# Designing a minibinder for a sigma-70 factor

The target is an RNA polymerase sigma-70 factor from Bacteroidota.

Target sequence: MKNEENKLIKKLKAGDEGVFKRIFYLYSDRLFVWAYKITGDSLASADIVQDFFIRCWEKRDILPDKCSFKAYAYKSVYNASLNYLRDNKRFVYGYEITIDLIDDDVRDEDIEELKRLLLKAIDELPDRCKKIFVMTTMEKKKYTEVADLLGISVNTVKVQVSKAYRILKEKIG

Starting binder sequence: SKLEKYKKMAEAAKKAIDDSLSDFIKAVKDGKVSRKELRKFMRKAQPNSLILLLALALIELEEEKQ

Structure prediction before any mutation:
């Protein structure tokens, strides 16, 4: 595992364009979710991830040799997210980086995430629809669990999720 | 069908990502492209990654109805 990650960094340093595209596909959405969990701001999170990938390619010569790409990427985005919060004088409520936060990739719910426009569109969803969508899609709760937590039927959960996807699709076009 | 529509949406998003990343890489090699223009390419690629995620989620939901 880590030896393969170290090979990714070496290939990046060698200018392997295919490897750069592969890591973009592997990490772009996951890093966006990571930044969003820290910043609470979809537009800022998109910018942070975009800047990370720009720096990753432009300054590939100085990438660290002795850590996995995953560890490097998550730490870099975490630090950028904290800098964003400090620059905007926002508080970070109950959110600290731990080994468990890197585990977002090792959870059964590796499906993520939301694009800059998508998370903005989610913020604009009707409150009930948004809450159910976040619980099912971002937090990966089962429909039955969400139904129990909110005191509604599973069919209502399904209807609200479908409504959310239709609205999001219309906003992205 | 809805399923075919979502699959085409996913394919288009993937192509847009690939094209945008290729353009980004070429622009960096050129060395004459400003940071603002480099970000422009990445701003195209990154939102399509989220569109791809949305399309995949819609495919999954549609398949559960069947």

Every structure and effect reported here is computed rather than measured.

## The two binder helices

Design 1 makes the swaps I17V, R35K, R39Y and L54S, and predictions suggest it may well bind less tightly than its parent, the starting binder. Binder Y39 trades a salt bridge with target D51 for a hydrogen bond and packing. K35 keeps the bridge to target E58 but leaves I54. V17 retains its partners, while S54 moves from target Y165 to L118. Weaker charge pairing and less hydrophobic surface could both contribute.

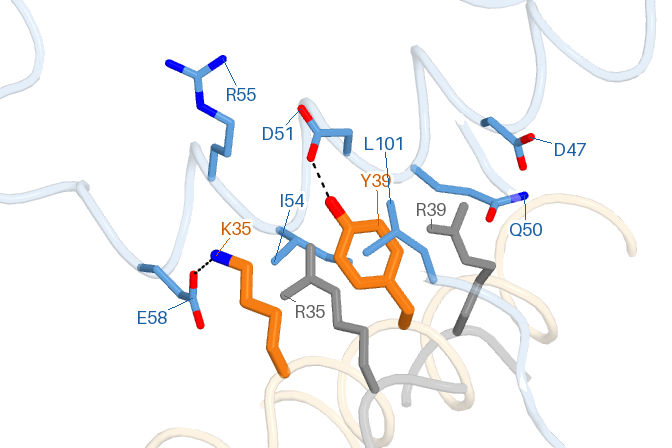
R39Y and R35K near target D51, I54 and E58, with old side chains gray, new ones orange and target residues blue. Dashes in these pictures mark polar contacts in a single prediction; the description keeps to bonds found in a majority of the models.

Design 2 changes the first helix with I25M, and the predicted outcome is an improvement. Isoleucine packs on target E17, F20 and W57; methionine keeps these and also reaches K21. Its longer, unbranched chain may fit this surface more easily. This design becomes the parent.

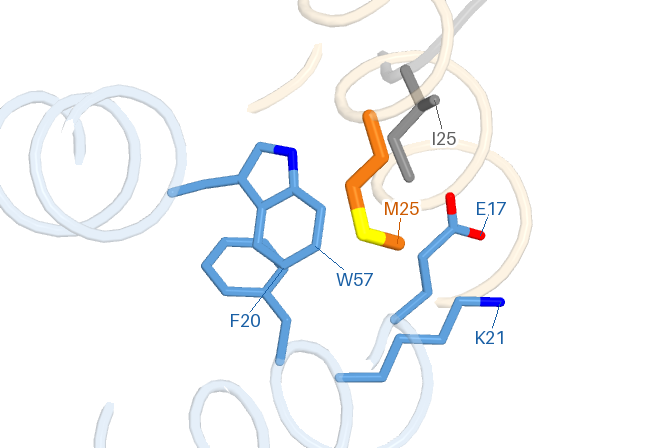
I25M among target E17, F20, K21 and W57.

Once L21N, P47A, L50Y and L54V are made in design 3, the binder is expected to grip far more loosely than the parent. In the parent, L21 rests on target K21 and F24, L50 and L54 rest on target L118, and P47 has no regular partner. The variant cannot be placed reliably on the target, so its contacts are unknown. Disturbing leucines on both helices is a plausible cause.

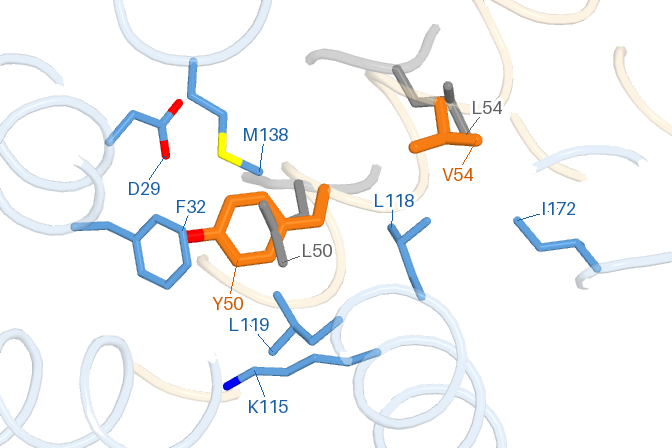
L50Y and L54V near target K115, L118 and L119.

In design 4, K5F, K29D and P47N likely favor complex formation, according to the prediction. None of the old residues holds a steady contact in the parent. Now binder F5 packs on target M138 and E139, and N47 packs on target Y165 and hydrogen-bonds to K169. Binder D29 forms a hydrogen bond with target W57 and a salt bridge with R60, despite the like charge of E17 nearby. Credit cannot be divided among the swaps, and all pass into the new parent.

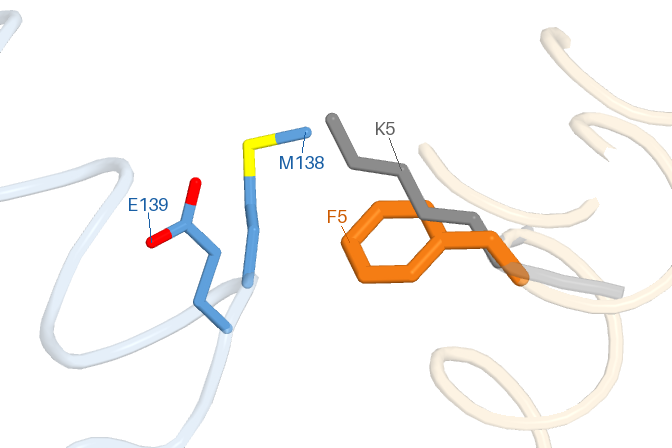
K5F beside target M138 and E139, with the old binder laid onto the new pose.

## The edges and center of the interface

Design 5 carries E60L alone and, as modelled, may well bind as tightly as the parent. Binder E60 forms a salt bridge with target K115 but also lies near the acidic E112. Leucine engages neither, so the lost attraction and lost repulsion may cancel. The parent is retained.

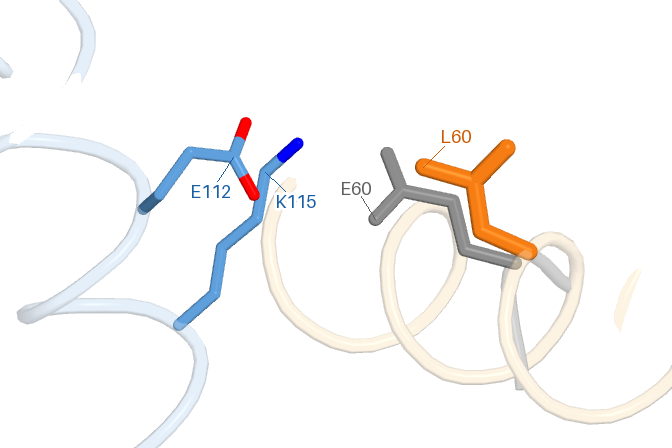
E60L near target E112 and K115.

Design 6 introduces M25D, L38R and A45Y, and the predicted result is a decline. The binder adopts a different pose. Its D25 gives up methionine's broad packing for a salt bridge with target K21. R38, replacing a leucine that only grazed target I54 and E58, pairs with E17 and lies against F20, I54 and W57. Y45 adds target Y25 to alanine's contact with target F24. Bringing charges onto a largely hydrophobic surface may cost more than the bridges repay.

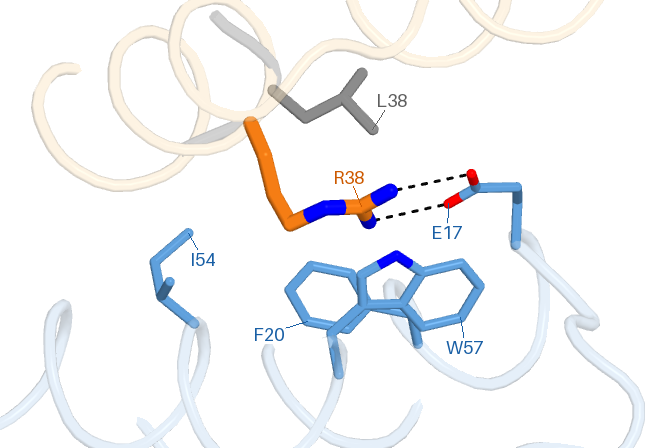
L38R near target E17, F20, I54 and W57, with the old binder laid onto the new pose.

With V28T in place, design 7 is expected to grip about as tightly as the parent. Threonine resembles valine in shape and packs on the same target residues, W57 and E58, so a hydroxyl seems tolerable here. The swap is not kept.

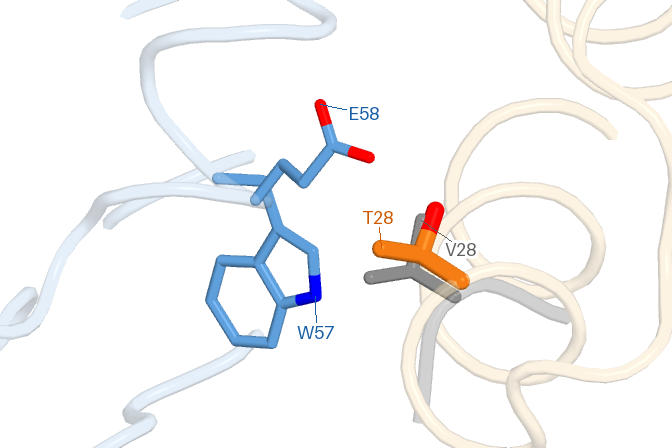
V28T against target W57 and E58.

Design 8 combines M42H, R43Q and L61Y, which are predicted to disfavor complex formation. Binder M42 nestles among target F20, F24, Q50, F53 and I54, whereas histidine loses F20 and I54. Q43 only brushes target Q50, where arginine packed, and Y61 loses leucine's contact with target L119. Each swap gives up packing, so none can be singled out.

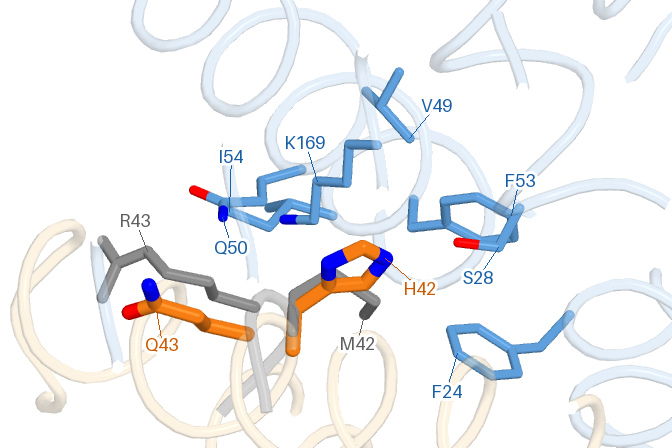
M42H and R43Q near target F24, Q50, F53 and I54.

## Around target Y25 and L118

Design 9 has the single swap D18Y and, by prediction, may well bind far less tightly than the parent. Binder D18 hydrogen-bonds to target Y25 and makes a backbone hydrogen bond with K21. Tyrosine packs on both residues but forms neither bond, and distant contacts, such as binder A12 on target K140, also disappear. A bulky ring appears to be a poor substitute for these polar links.

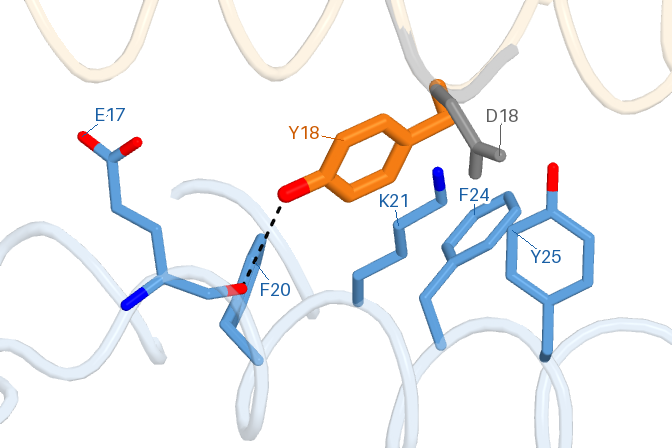
D18Y near target K21 and Y25, with the old binder laid onto the new pose.

Design 10 alters the second helix with L50F, and the computed outcome is essentially no change. Leucine packs on target K169 and I172; phenylalanine keeps K169 and exchanges I172 for L118. Either hydrophobic shape seems to serve, and the parent stays.

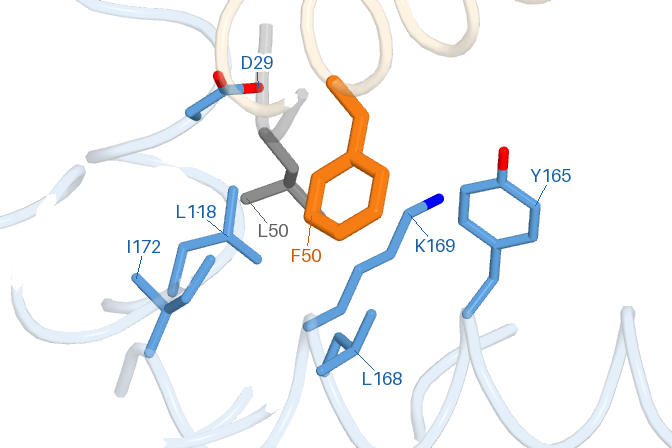
L50F among target L118, K169 and I172.

Once design 11 receives I17Y, Q46N and L53Y, its predicted grip is looser than the parent's. The pose shifts. Binder Y17 keeps isoleucine's packing on target F24 and Y25 and gains backbone hydrogen bonds, but binder K14 and D18 lose their bonds to Y25. The shorter N46 lets go of target A46 and Q50 and rests on target F24. Y53 holds only K115 of leucine's partners, target L114, K115 and L118. The new bonds apparently fail to offset these losses.

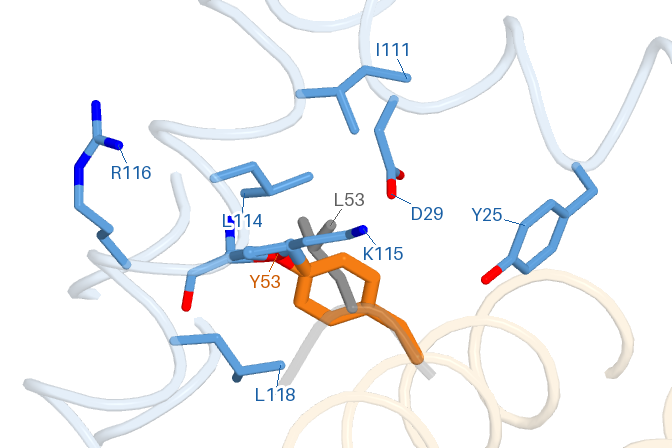
L53Y near target L114, K115 and L118.

In design 12, D18E is predicted to leave complex formation about unaffected. Glutamate loses the backbone bond with target K21 but packs there, and it preserves the hydrogen bond to target Y25. Read alongside D18Y, this suggests that bonding to Y25 matters more than exact chain length. The parent keeps D18.

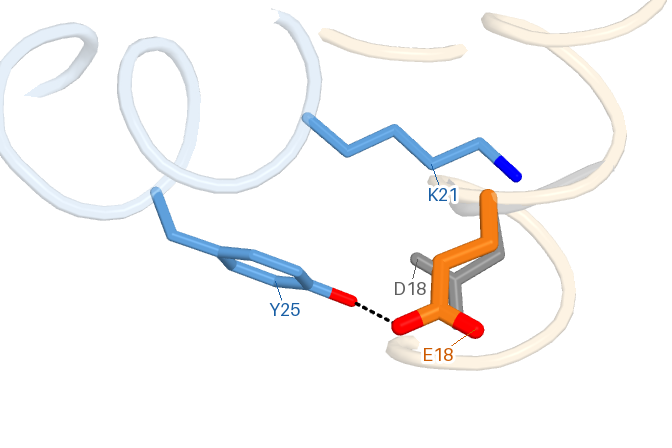
D18E beside target K21 and Y25.

## Around target W57

Design 13, with F24E alone, may well bind as tightly as the parent, the prediction indicates. Binder F24 packs on target F20, I54 and W57, while glutamate touches only I54. The contacts do not explain why losing the ring costs so little. The swap is set aside.

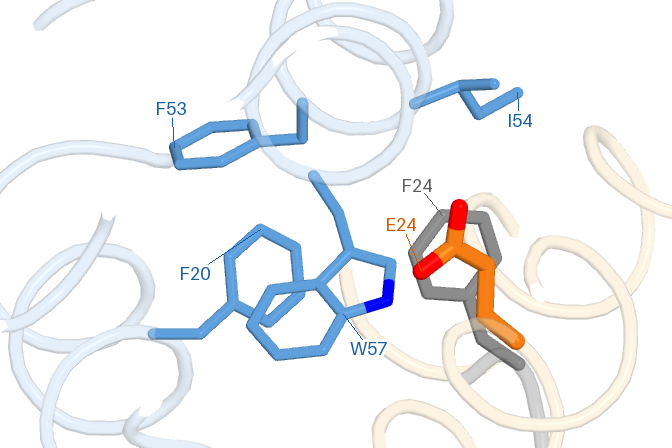
F24E near target F20, I54 and W57.

Design 14 makes the change M25R, with no appreciable effect on predicted binding. Arginine gives up methionine's packing on target F20 and K21, stays on W57 and forms a salt bridge with E17. The bridge may compensate, and the long chain can still cover W57, which aspartate did not in design 6. The parent keeps methionine.

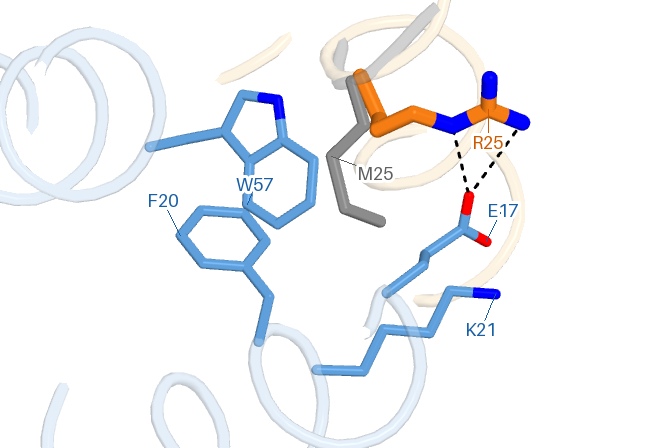
M25R among target E17, F20, K21 and W57.

After D29Q, design 15 is expected to hold the target about as tightly as the parent. Glutamine loses the bonds to target W57 and R60 but also escapes the like charge of E17. These effects may balance, and the result hints that binder D29 is not the main source of the gain in design 4. The parent is unchanged.

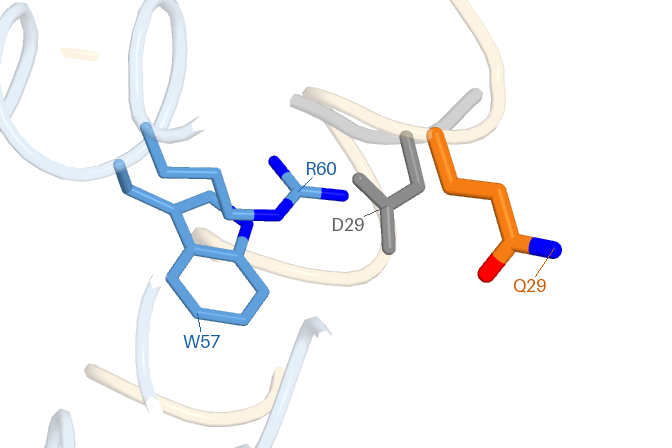
D29Q near target W57 and R60.

Design 16 brings together F5Y, F24K, V28K and Q46T, which are predicted to disfavor complex formation strongly. Binder Y5 keeps target M138 but loses E139. K24 loses the ring's packing altogether, and K28 exchanges packing on target W57 and E58 for a salt bridge with E58. T46 retains a hydrogen bond to target Q50 but leaves A46. Binder positions 24 and 28 each tolerate a polar swap alone, so withdrawing both from W57 may be the problem, though no design isolates this.

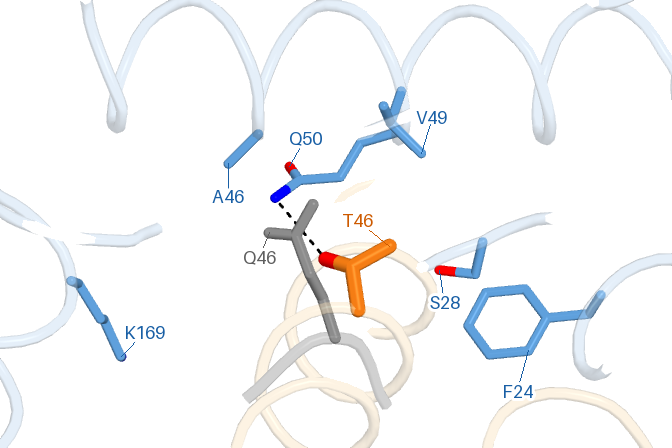
Q46T near target F24, A46 and Q50.

Design 17 carries only V28W and may well match the parent in predicted binding. Tryptophan packs on target W57 and E58 just as valine does, while binder D29 loses its bridge to target R60. Extra bulk brings no evident benefit, and valine stays.

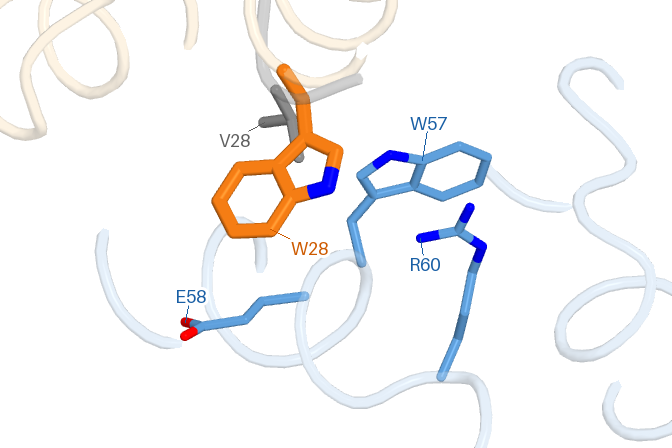
V28W near target W57, E58 and R60.

## The target's C-terminal helices

Design 18 makes the changes M9F, I51N, L54I and E60K, and the predicted outcome is an improvement. Binder F9 adds target T137 to methionine's contact with M138. N51 gives up packing on target F133 but stays on Y165 and gains a hydrogen bond to it. I54 keeps target L118 and I122 while losing L119. K60 replaces a bridge to target K115 with one to E112, turning a repulsion into an attraction. Any of these may contribute, and all are kept.

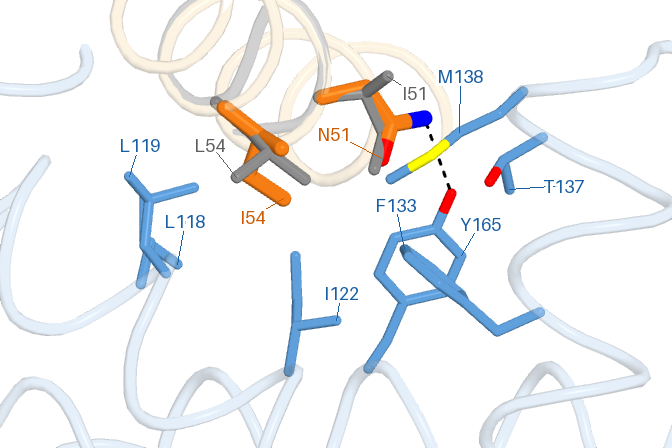
L54I and I51N near target L118, I122, F133 and Y165.

## What the target asks of a binder

Design 18 is the best overall, with a confidently modelled interface and far better predicted binding than the start. It carries K5F, M9F, I25M, K29D, P47N, I51N, L54I and E60K.

Final binder sequence: SKLEFYKKFAEAAKKAIDDSLSDFMKAVDDGKVSRKELRKFMRKAQNNSLNLLIALALIKLEEEKQ

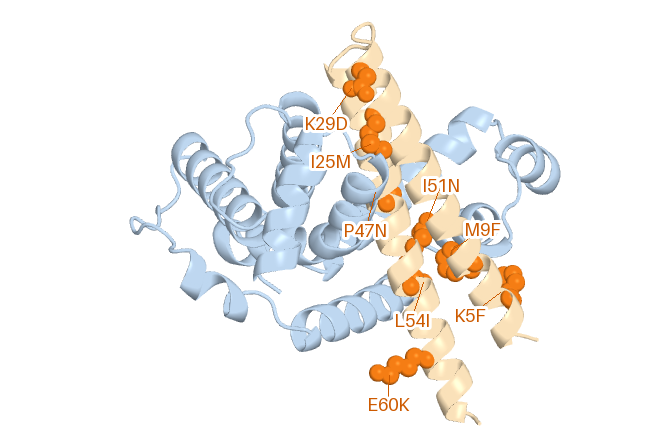
The final complex, with the target pale blue, the binder pale orange and side chains that differ from the start as orange spheres.

The predictions favor hydrophobic cover on two target surfaces. One, formed by F20, F24, Y25, F53, I54 and W57, takes binder I17, L21, M25 and M42, with a long, flexible chain preferred at position 25. The other, around target L118, L119 and I122, takes aliphatic residues at binder positions 53, 54 and 58, and leucine or phenylalanine at 50.

Among polar contacts, the clearest predicted preference is for aspartate or glutamate at binder position 18, bonded to target Y25. Support from combined swaps is less direct. It favors phenylalanines at binder positions 5 and 9 against target M138, asparagines at 47 and 51 beside target Y165, glutamine at 46 against target Q50, and basic residues at 35, 39 and 60 facing target E58, D51 and E112.

Binder positions 24, 28 and 29 tolerate the single swaps tried. The predictions argue against tyrosine at binder position 18, against disturbing several interface leucines together, and against placing several charges on the surface around target W57, even when new salt bridges form.